# Fitting a nanobody to a PIN domain protein

The surface this nanobody covers is largely helical, with an aromatic patch beside an acidic stretch and a few basic side chains. It belongs to a predicted nucleic acid-binding protein with a PIN domain, from Cruoricaptor ignavus.

Target sequence: MNLVVDANIIFSALLNPSSDIGTMLLSFDAEYRLFAPEFIRTELSRYSEKIRKYSKLDDDELQLICREVFSTVNLISEDLISLESWKRAHHLLKEIDEDDTPFLALALELNTKIWTGDKRLLTELQDHTVSSRELLSGKF

Starting nanobody: EVQLVESGGGLVQAGGSLGLSCSASGLTVSIYTMGWYRQAPGKQREFVARIYFYGIIEYADTVKGRFTISRDNAKNTVYLQMNSLKPEDTAVYYCSSLRRRLGEYWGQGTLVTVSS

Predicted structure:
């Protein structure tokens, strides 16, 4: 089963890999394949000072965790997403949170859901999202 | 410090053309939704054109077909090409940048006057 991973899930795993989210992401079995849009690398570089400031890890540990997270999450070039998927995602999200549009566009392209903790997305886009609780219970 | 600096405003005859530029520093235009807004005297600021960070472009109905937004990531600059200008296009034009998690920034504006 394919899942698209929200940026906040990735940030949570980088900040605290021992958290429930961090351990879920790093220990997902081969039954699940995790994806994210490639632009997430650009967001992470812009937040690098914030991650270092609030992470409990030193720089060497943080580099190792970044490598593990991005070896687990398959980054997809935005060029591989069809214009139809972009337009559908844009229509659904521009009035809610345009920052998540690339994630929904990828989820539509892959015919799958976004793993997110964002309660507004879980409520407004219930058919396109799955929570950490739902993943843990297998009910989704 | 984030700065957006508009340029290219001026006086132009109706039916003419004018190109605006928005030079950015302290942010990277390719990862922000960049836009142009305008405010005529005595009116509220209104949307003109927007290029989302993922590349989709939107225009206000009043400018569609006449105005073109574009960006040059290498120059960290956003453009608004305005063609077939009308007196109703007279306004101060503002460049904006928006990403919900990264912030919202505005330029100081550049005046465009379209004479009859």
């Amino acid at each position: 089963m394919n899942l698209v991973v929200d940026a906040n899930i990735i940030f949570s795993a980088l900040l605290n890999p021992s958290s429930d989210i961090g351990t879920m992401l790093l220990s997902f079995d081969a039954e699940y394949r995790l994806f994210a849009p490639e632009f997430i690398r650009t967001e992470l570089s812009r937040y690098s000072e914030k991650i270092r400031k609030y992470s409990k890890l030193d720089d060497d540990e943080l580099q190792l965790i970044c490598r593990e997270v991005f070896s687990t999450v398959n980054l997809i070039s935005e060029d591989l997403i069809s214009l139809e998927s972009w337009k559908r995602a844009h229509h659904l999200l521009k009035e809610i949170d345009e920052d998540d549009t690339p994630f929904l566009a990828l989820a539509l392209e892959l015919n799958t859901k976004i793993w997110t903790g964002d309660k507004r997305l879980l409520t407004e886009l219930q058919d396109h999202t799955v929570s950490s609780r739902e993943l843990l219970s297998g009910k989704f | 410090e984030v700065q957006l600096v508009e340029s290219g405003g001026g006086l132009v005859q109706a039916g003419g053309s004018l190109g605006l530029s928005c030079s950015a520093s302290g942010l990277t235009v390719s990862i922000y939704t960049m836009g142009w807004y305008r405010q005529a005297p005595g009116k509220q600021r209104e949307f003109v054109a927007r290029i989302y960070f993922y590349g989709i472009i939107e225009y206000a109905d009043t400018v569609k077909g006449r105005f073109t937004i574009s960006r040059d990531n290498a120059k960290n600059t956003v453009y608004l090409q305005m063609n077939s200008l009308k007196p109703e296009d007279t306004a101060v034009y503002y460049c904006s940048s928006l990403r919900r998690r990264l912030g919202e920034y505005w330029g100081q504006g550049t005046l465009v006057t379209v004479s009859s």

Numbering runs sequentially along each chain, without an antibody scheme. All structures and binding outcomes here are computed, not measured.

Initially, the binder's CDR2 covers target F39, W86, H90 and P102, CDR3 brings arginines to target E43, D97, D99 and D100, and CDR1 meets target T42 and R46. Each design is built on the best so far, called the reference, and compared with it.

## Y52K/Y54H

Against the target, Y52K/Y54H is predicted to perform far worse than the starting reference. Binder Y52 lies against target H90 and E98, while binder Y54 sits among target W86, H90, T101 and P102, hydrogen bonding to H90 and T101. The variant cannot be placed reliably, so lost aromatic packing is only a plausible cause.

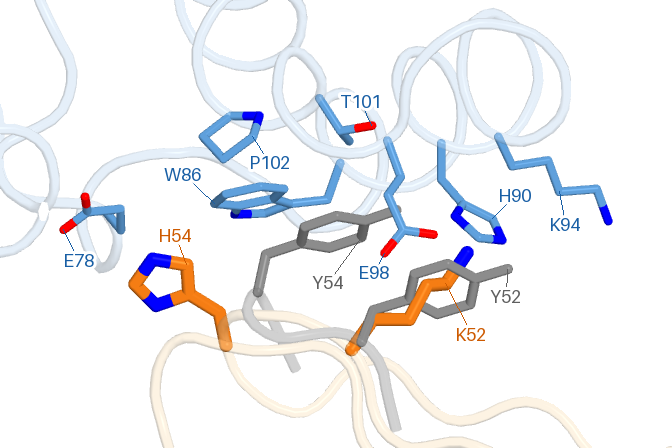
Y52K/Y54H is laid onto the earlier pose near target W86, H90 and E98, with old side chains gray, new ones orange and target residues blue. Here and below, any dashes link polar atoms that lie close in one sampled model; some don't hold up in repeat predictions, and the text doesn't count them.

## T33H

With T33H, predicted recognition of the target improves. In CDR1, threonine only grazes target E98, whereas histidine rests against it and hydrogen bonds to target D99. The larger polar ring apparently bridges a gap to the acidic stretch, although contacts also shift elsewhere. This design becomes the reference.

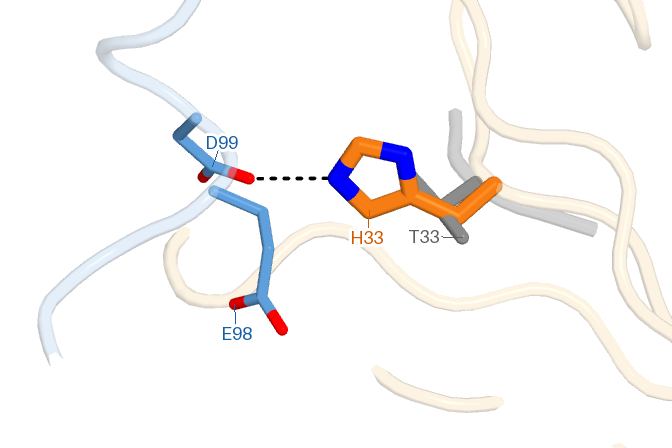
T33H is shown with target E98 and D99.

## I31V/E58I

In I31V/E58I, the binder's modelled hold is weaker. Binder I31 touches target T42, and E58 in CDR2 makes a hydrogen bond to target H90 and a salt bridge to K94. Isoleucine can form neither, but without a dependable structure the blame remains open.

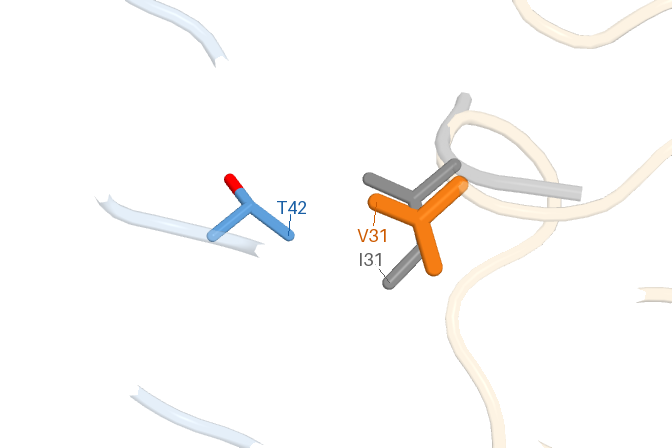
I31V is shown beside target T42.

## Y52F/F53L

Y52F/F53L fares far worse than the reference in the prediction. These CDR2 replacements remove a hydroxyl near target H90 and E98, and a ring that covers target F39, D99 and P102. No trustworthy arrangement emerges to show which loss matters.

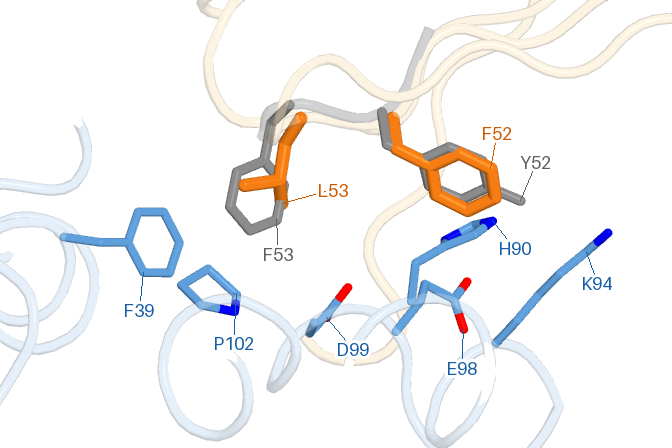
Y52F/F53L appears with target F39, H90, E98 and P102.

## E58T

Against the target, E58T is expected to perform worse than the reference. The short, neutral threonine loses the salt bridge to target K94 and the hydrogen bond to H90, which it now scarcely reaches. This single replacement suggests that a carboxylate suits the site.

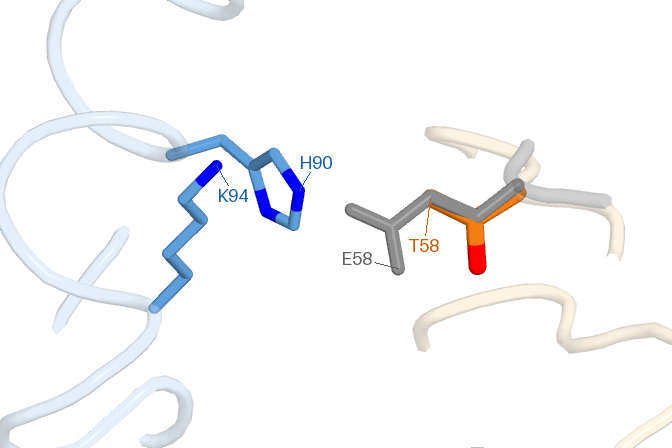
E58T is shown with target H90 and K94.

## Y54H/E58W

With Y54H/E58W, computed recognition is far poorer. The design shrinks the ring facing target W86 and P102 and exchanges the acid beside target K94 for a bulky neutral group. Either could disrupt CDR2, but the new contacts are uncertain.

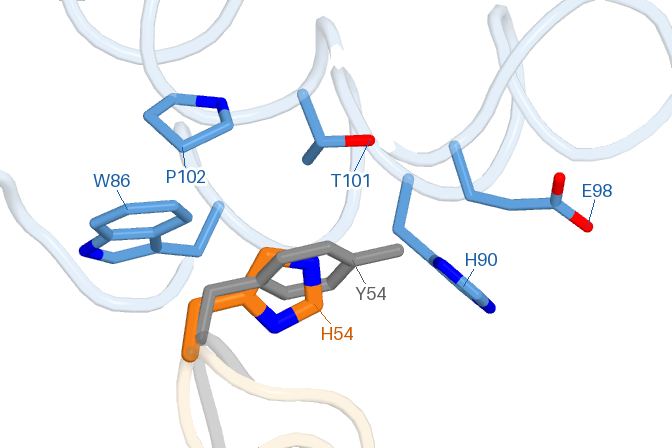
Y54H is laid onto the earlier pose among target W86, H90, T101 and P102.

## F53Y/I56F/E58Q/R101G

In F53Y/I56F/E58Q/R101G, the predicted hold is much weaker. Side chains facing target F39 and H90 grow, the charge paired with target K94 disappears, and CDR3 loses an arginine that hydrogen bonds to target Y47. With no reliable placement, these effects cannot be separated.

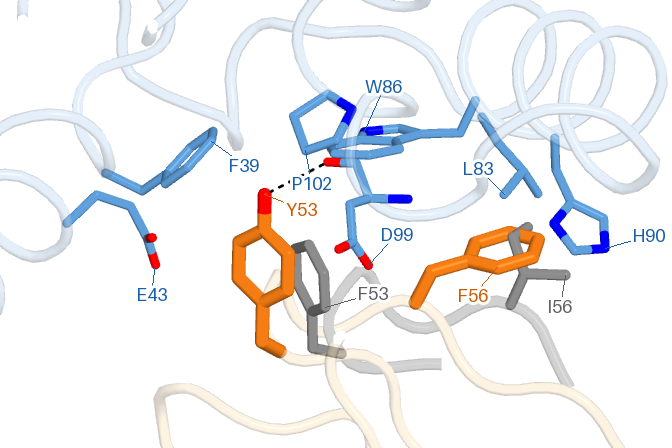
F53Y and I56F appear with target F39, W86, H90 and D99.

## I56M/E58D

I56M/E58D is computed to outperform the reference. In CDR2, flexible methionine keeps isoleucine's contact with target H90 and also reaches K87. Aspartate, though shorter than glutamate, preserves the bonds to target H90 and K94. The added packing may help, though neither replacement is tested alone. Both are carried forward.

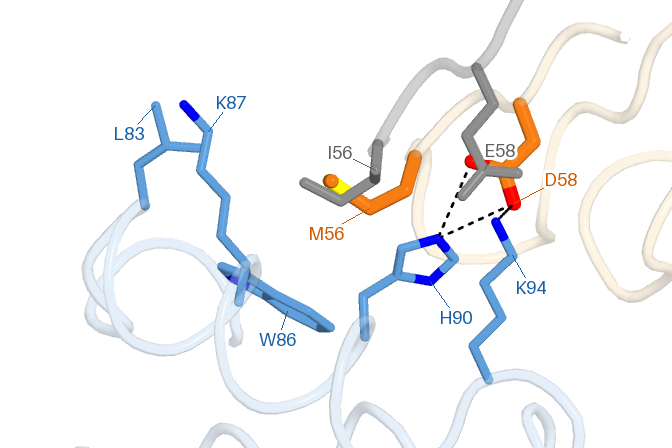
I56M/E58D is shown with target K87, H90 and K94.

## F53L

Against the target, F53L is predicted to perform worse than the reference. Leucine still touches target F39 but loses D99 and P102. A broad, flat ring seems to span this site better than a branched aliphatic chain.

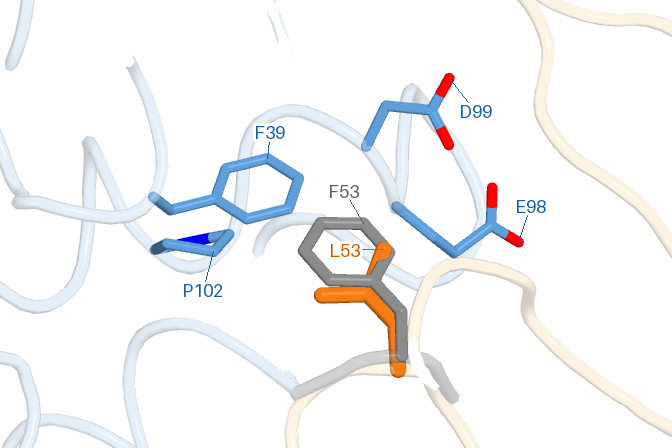
F53L appears among target F39, D99 and P102.

## Y52N/R101V

With Y52N/R101V, modelled recognition is poorer. Asparagine hydrogen bonds to target E98 but gives up tyrosine's packing against H90 and E98. Valine touches target E43, whereas the reference arginine reaches target N8, F11 and Y47. Binder D58 also loses its salt bridge, and the new contacts apparently fail to compensate.

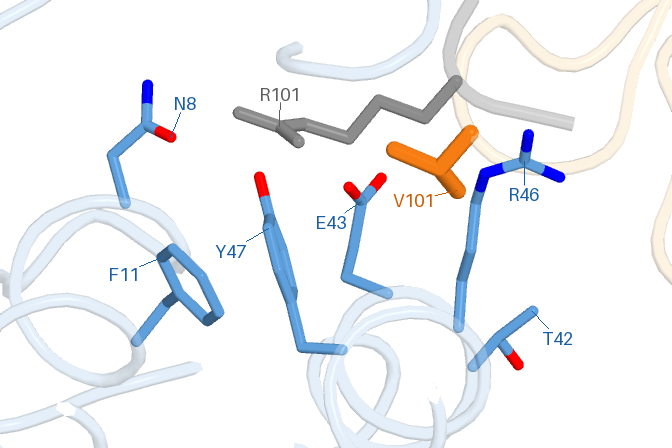
R101V is shown with target N8, F11, E43 and Y47.

## I31D/F53Y

In I31D/F53Y, the binder's predicted hold is stronger. Aspartate keeps the contact with target R46 and adds a salt bridge to it. Tyrosine retains phenylalanine's packing and adds a hydrogen bond to the backbone of target D99. Either polar addition could contribute, and both replacements enter the reference.

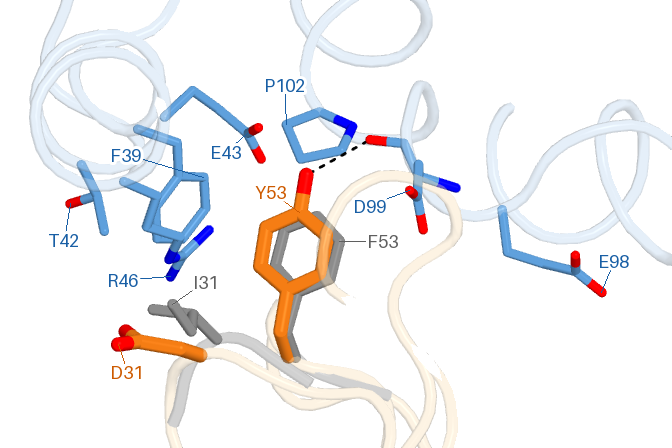
I31D/F53Y appears with target F39, R46, D99 and P102.

## D31M/D58N

D31M/D58N does far worse than the reference in the calculation. Methionine lies against target T42 and R46 without pairing charges. Asparagine loses the bonds to target H90 and K94, merely brushing the lysine. Removing acids from both basic sites probably outweighs a new salt bridge between binder R101 and target D100.

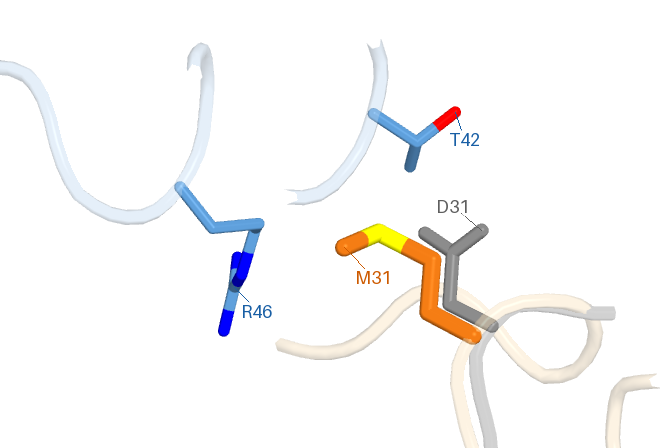
D31M is shown beside target T42 and R46.

## D31Q/Y32W/R100N/L102Y

Against the target, D31Q/Y32W/R100N/L102Y is predicted to perform better than the reference. In CDR1, glutamine leaves target R46 for T42, while tryptophan covers R46 from a position that had no stable contact. In CDR3, asparagine trades a salt bridge with target D97 for a hydrogen bond and packing, and tyrosine adds target E43 to leucine's contacts with R46 and Y47.

Aromatic faces often pack well against arginine, which may offset the lost salt bridges. All four replacements are kept, with none individually credited.

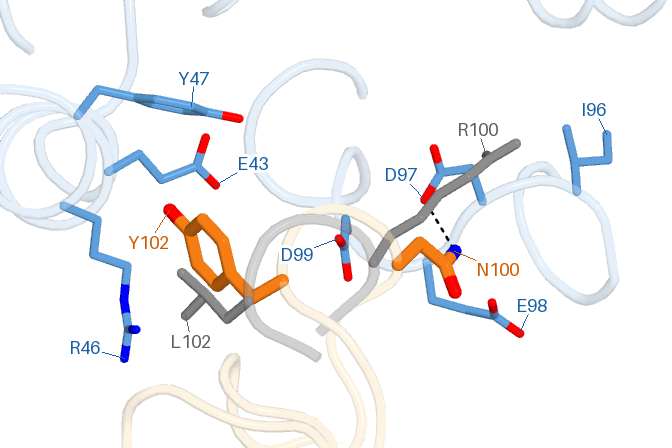
R100N and L102Y appear with target E43, R46, Y47, D97 and D99.

## Y52A

With Y52A, predicted recognition is far poorer. Alanine removes the ring lying against target H90 and E98, and the binder no longer takes a well-defined position. As the only change, it suggests that this tyrosine helps seat CDR2.

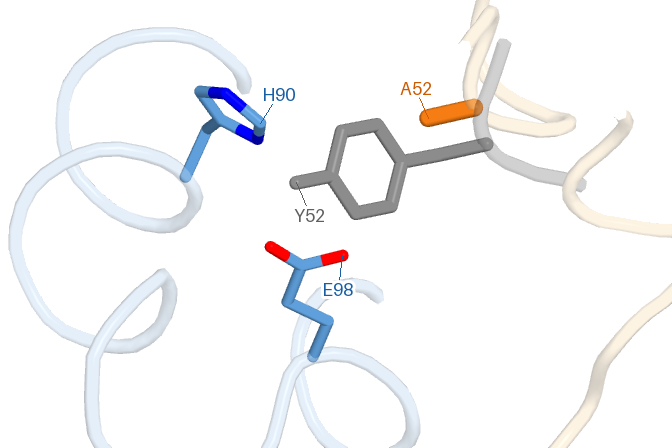
Y52A is shown with target H90 and E98.

## Y53L/Y54D/D58E/Y102Q

In Y53L/Y54D/D58E/Y102Q, the computed hold is much weaker. Binder position 58 stays acidic, but the rings covering target F39, W86 and Y47 disappear, and a charge is introduced facing the aromatic patch. These are likely costs, although the structure is too uncertain to confirm them.

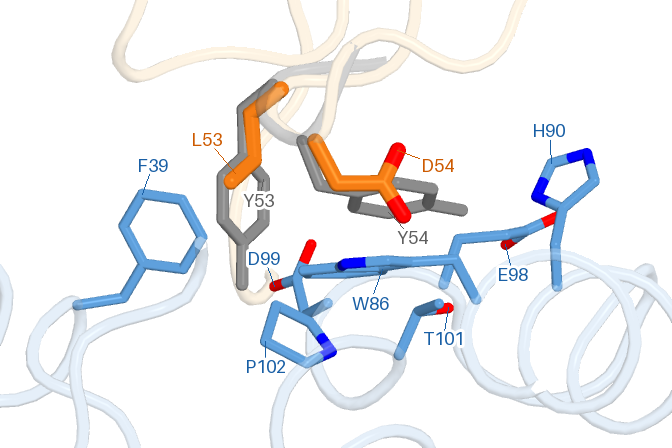
Y53L and Y54D are laid onto the earlier pose near target F39, W86, H90 and P102.

## Y53F

Y53F comes out about level with the reference in the prediction. Phenylalanine loses the hydrogen bond to the backbone of target D99 but still covers F39, D99 and P102. The ring therefore seems to matter more than its hydroxyl. The reference keeps Y53.

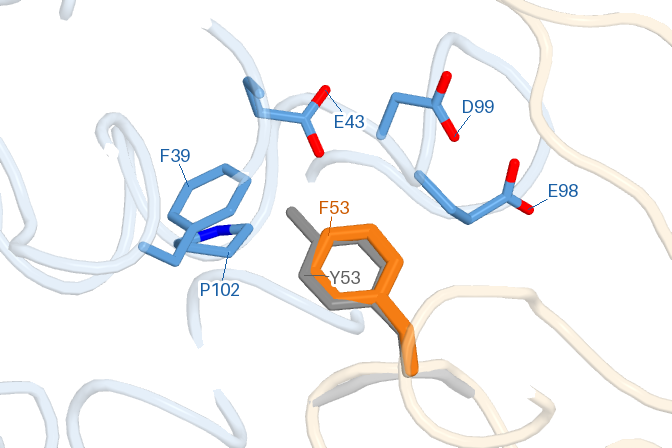
Y53F appears among target F39, D99 and P102.

## Y52R/Y102R

Against the target, Y52R/Y102R is expected to perform far worse than the reference. The tyrosines touch target E98 and E43 respectively, acids that could pair with arginine, but also target H90 and R46. Lost ring packing or repulsion from R46 may be responsible, though no reliable structure settles it.

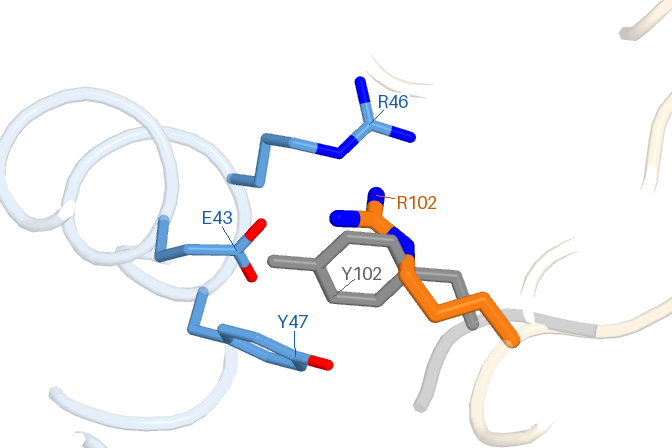
Y102R is shown with target E43, R46 and Y47.

## What this target wants from a binder

The best design overall is I31Q/Y32W/T33H/F53Y/I56M/E58D/R100N/L102Y relative to the start. It is predicted to bind far better than the starting nanobody, with a confidently modelled interface.

Final sequence: EVQLVESGGGLVQAGGSLGLSCSASGLTVSQWHMGWYRQAPGKQREFVARIYYYGMIDYADTVKGRFTISRDNAKNTVYLQMNSLKPEDTAVYYCSSLRNRYGEYWGQGTLVTVSS

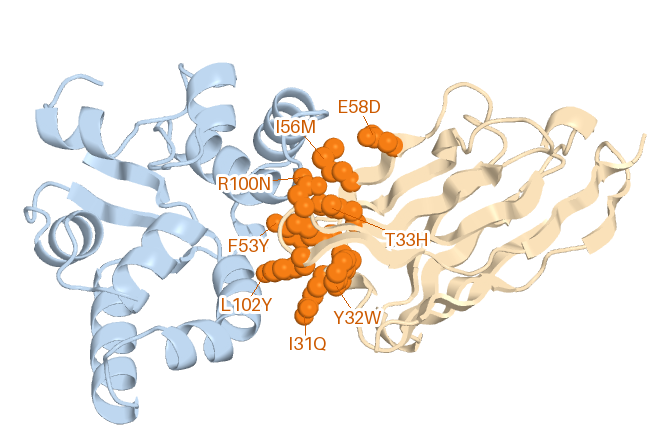
The final complex shows the target in pale blue, the binder in pale orange and side chains that differ from the start as orange spheres.

The predictions favor an aromatic core in CDR2: tyrosine at binder position 52 against target H90 and E98, and phenylalanine or tyrosine at 53 across target F39, D99 and P102. Binder Y54, beside target W86 and H90, also appears important, although it is never replaced alone. An acid at binder position 58 suits target H90 and K94, with methionine at 56 fitting alongside.

Around this core, the predictions favor histidine at binder position 33, reaching target E98 and D99. Binder Q31, W32, N100 and Y102 are supported as a group, placing rings against target R46 and a neutral polar side chain at target D97. Binder R99 and R101 remain paired with target acids, though their separate contributions are untested.

The clearest things to avoid are truncating binder position 52, putting leucine at 53 and removing the acid at 58. Designs that exchange the tyrosines at 52, 54 or 102 for charged residues, always alongside other replacements, are also predicted to bind far worse. Even on this acid-rich surface, added positive charge seems a poor substitute for a well-fitted ring.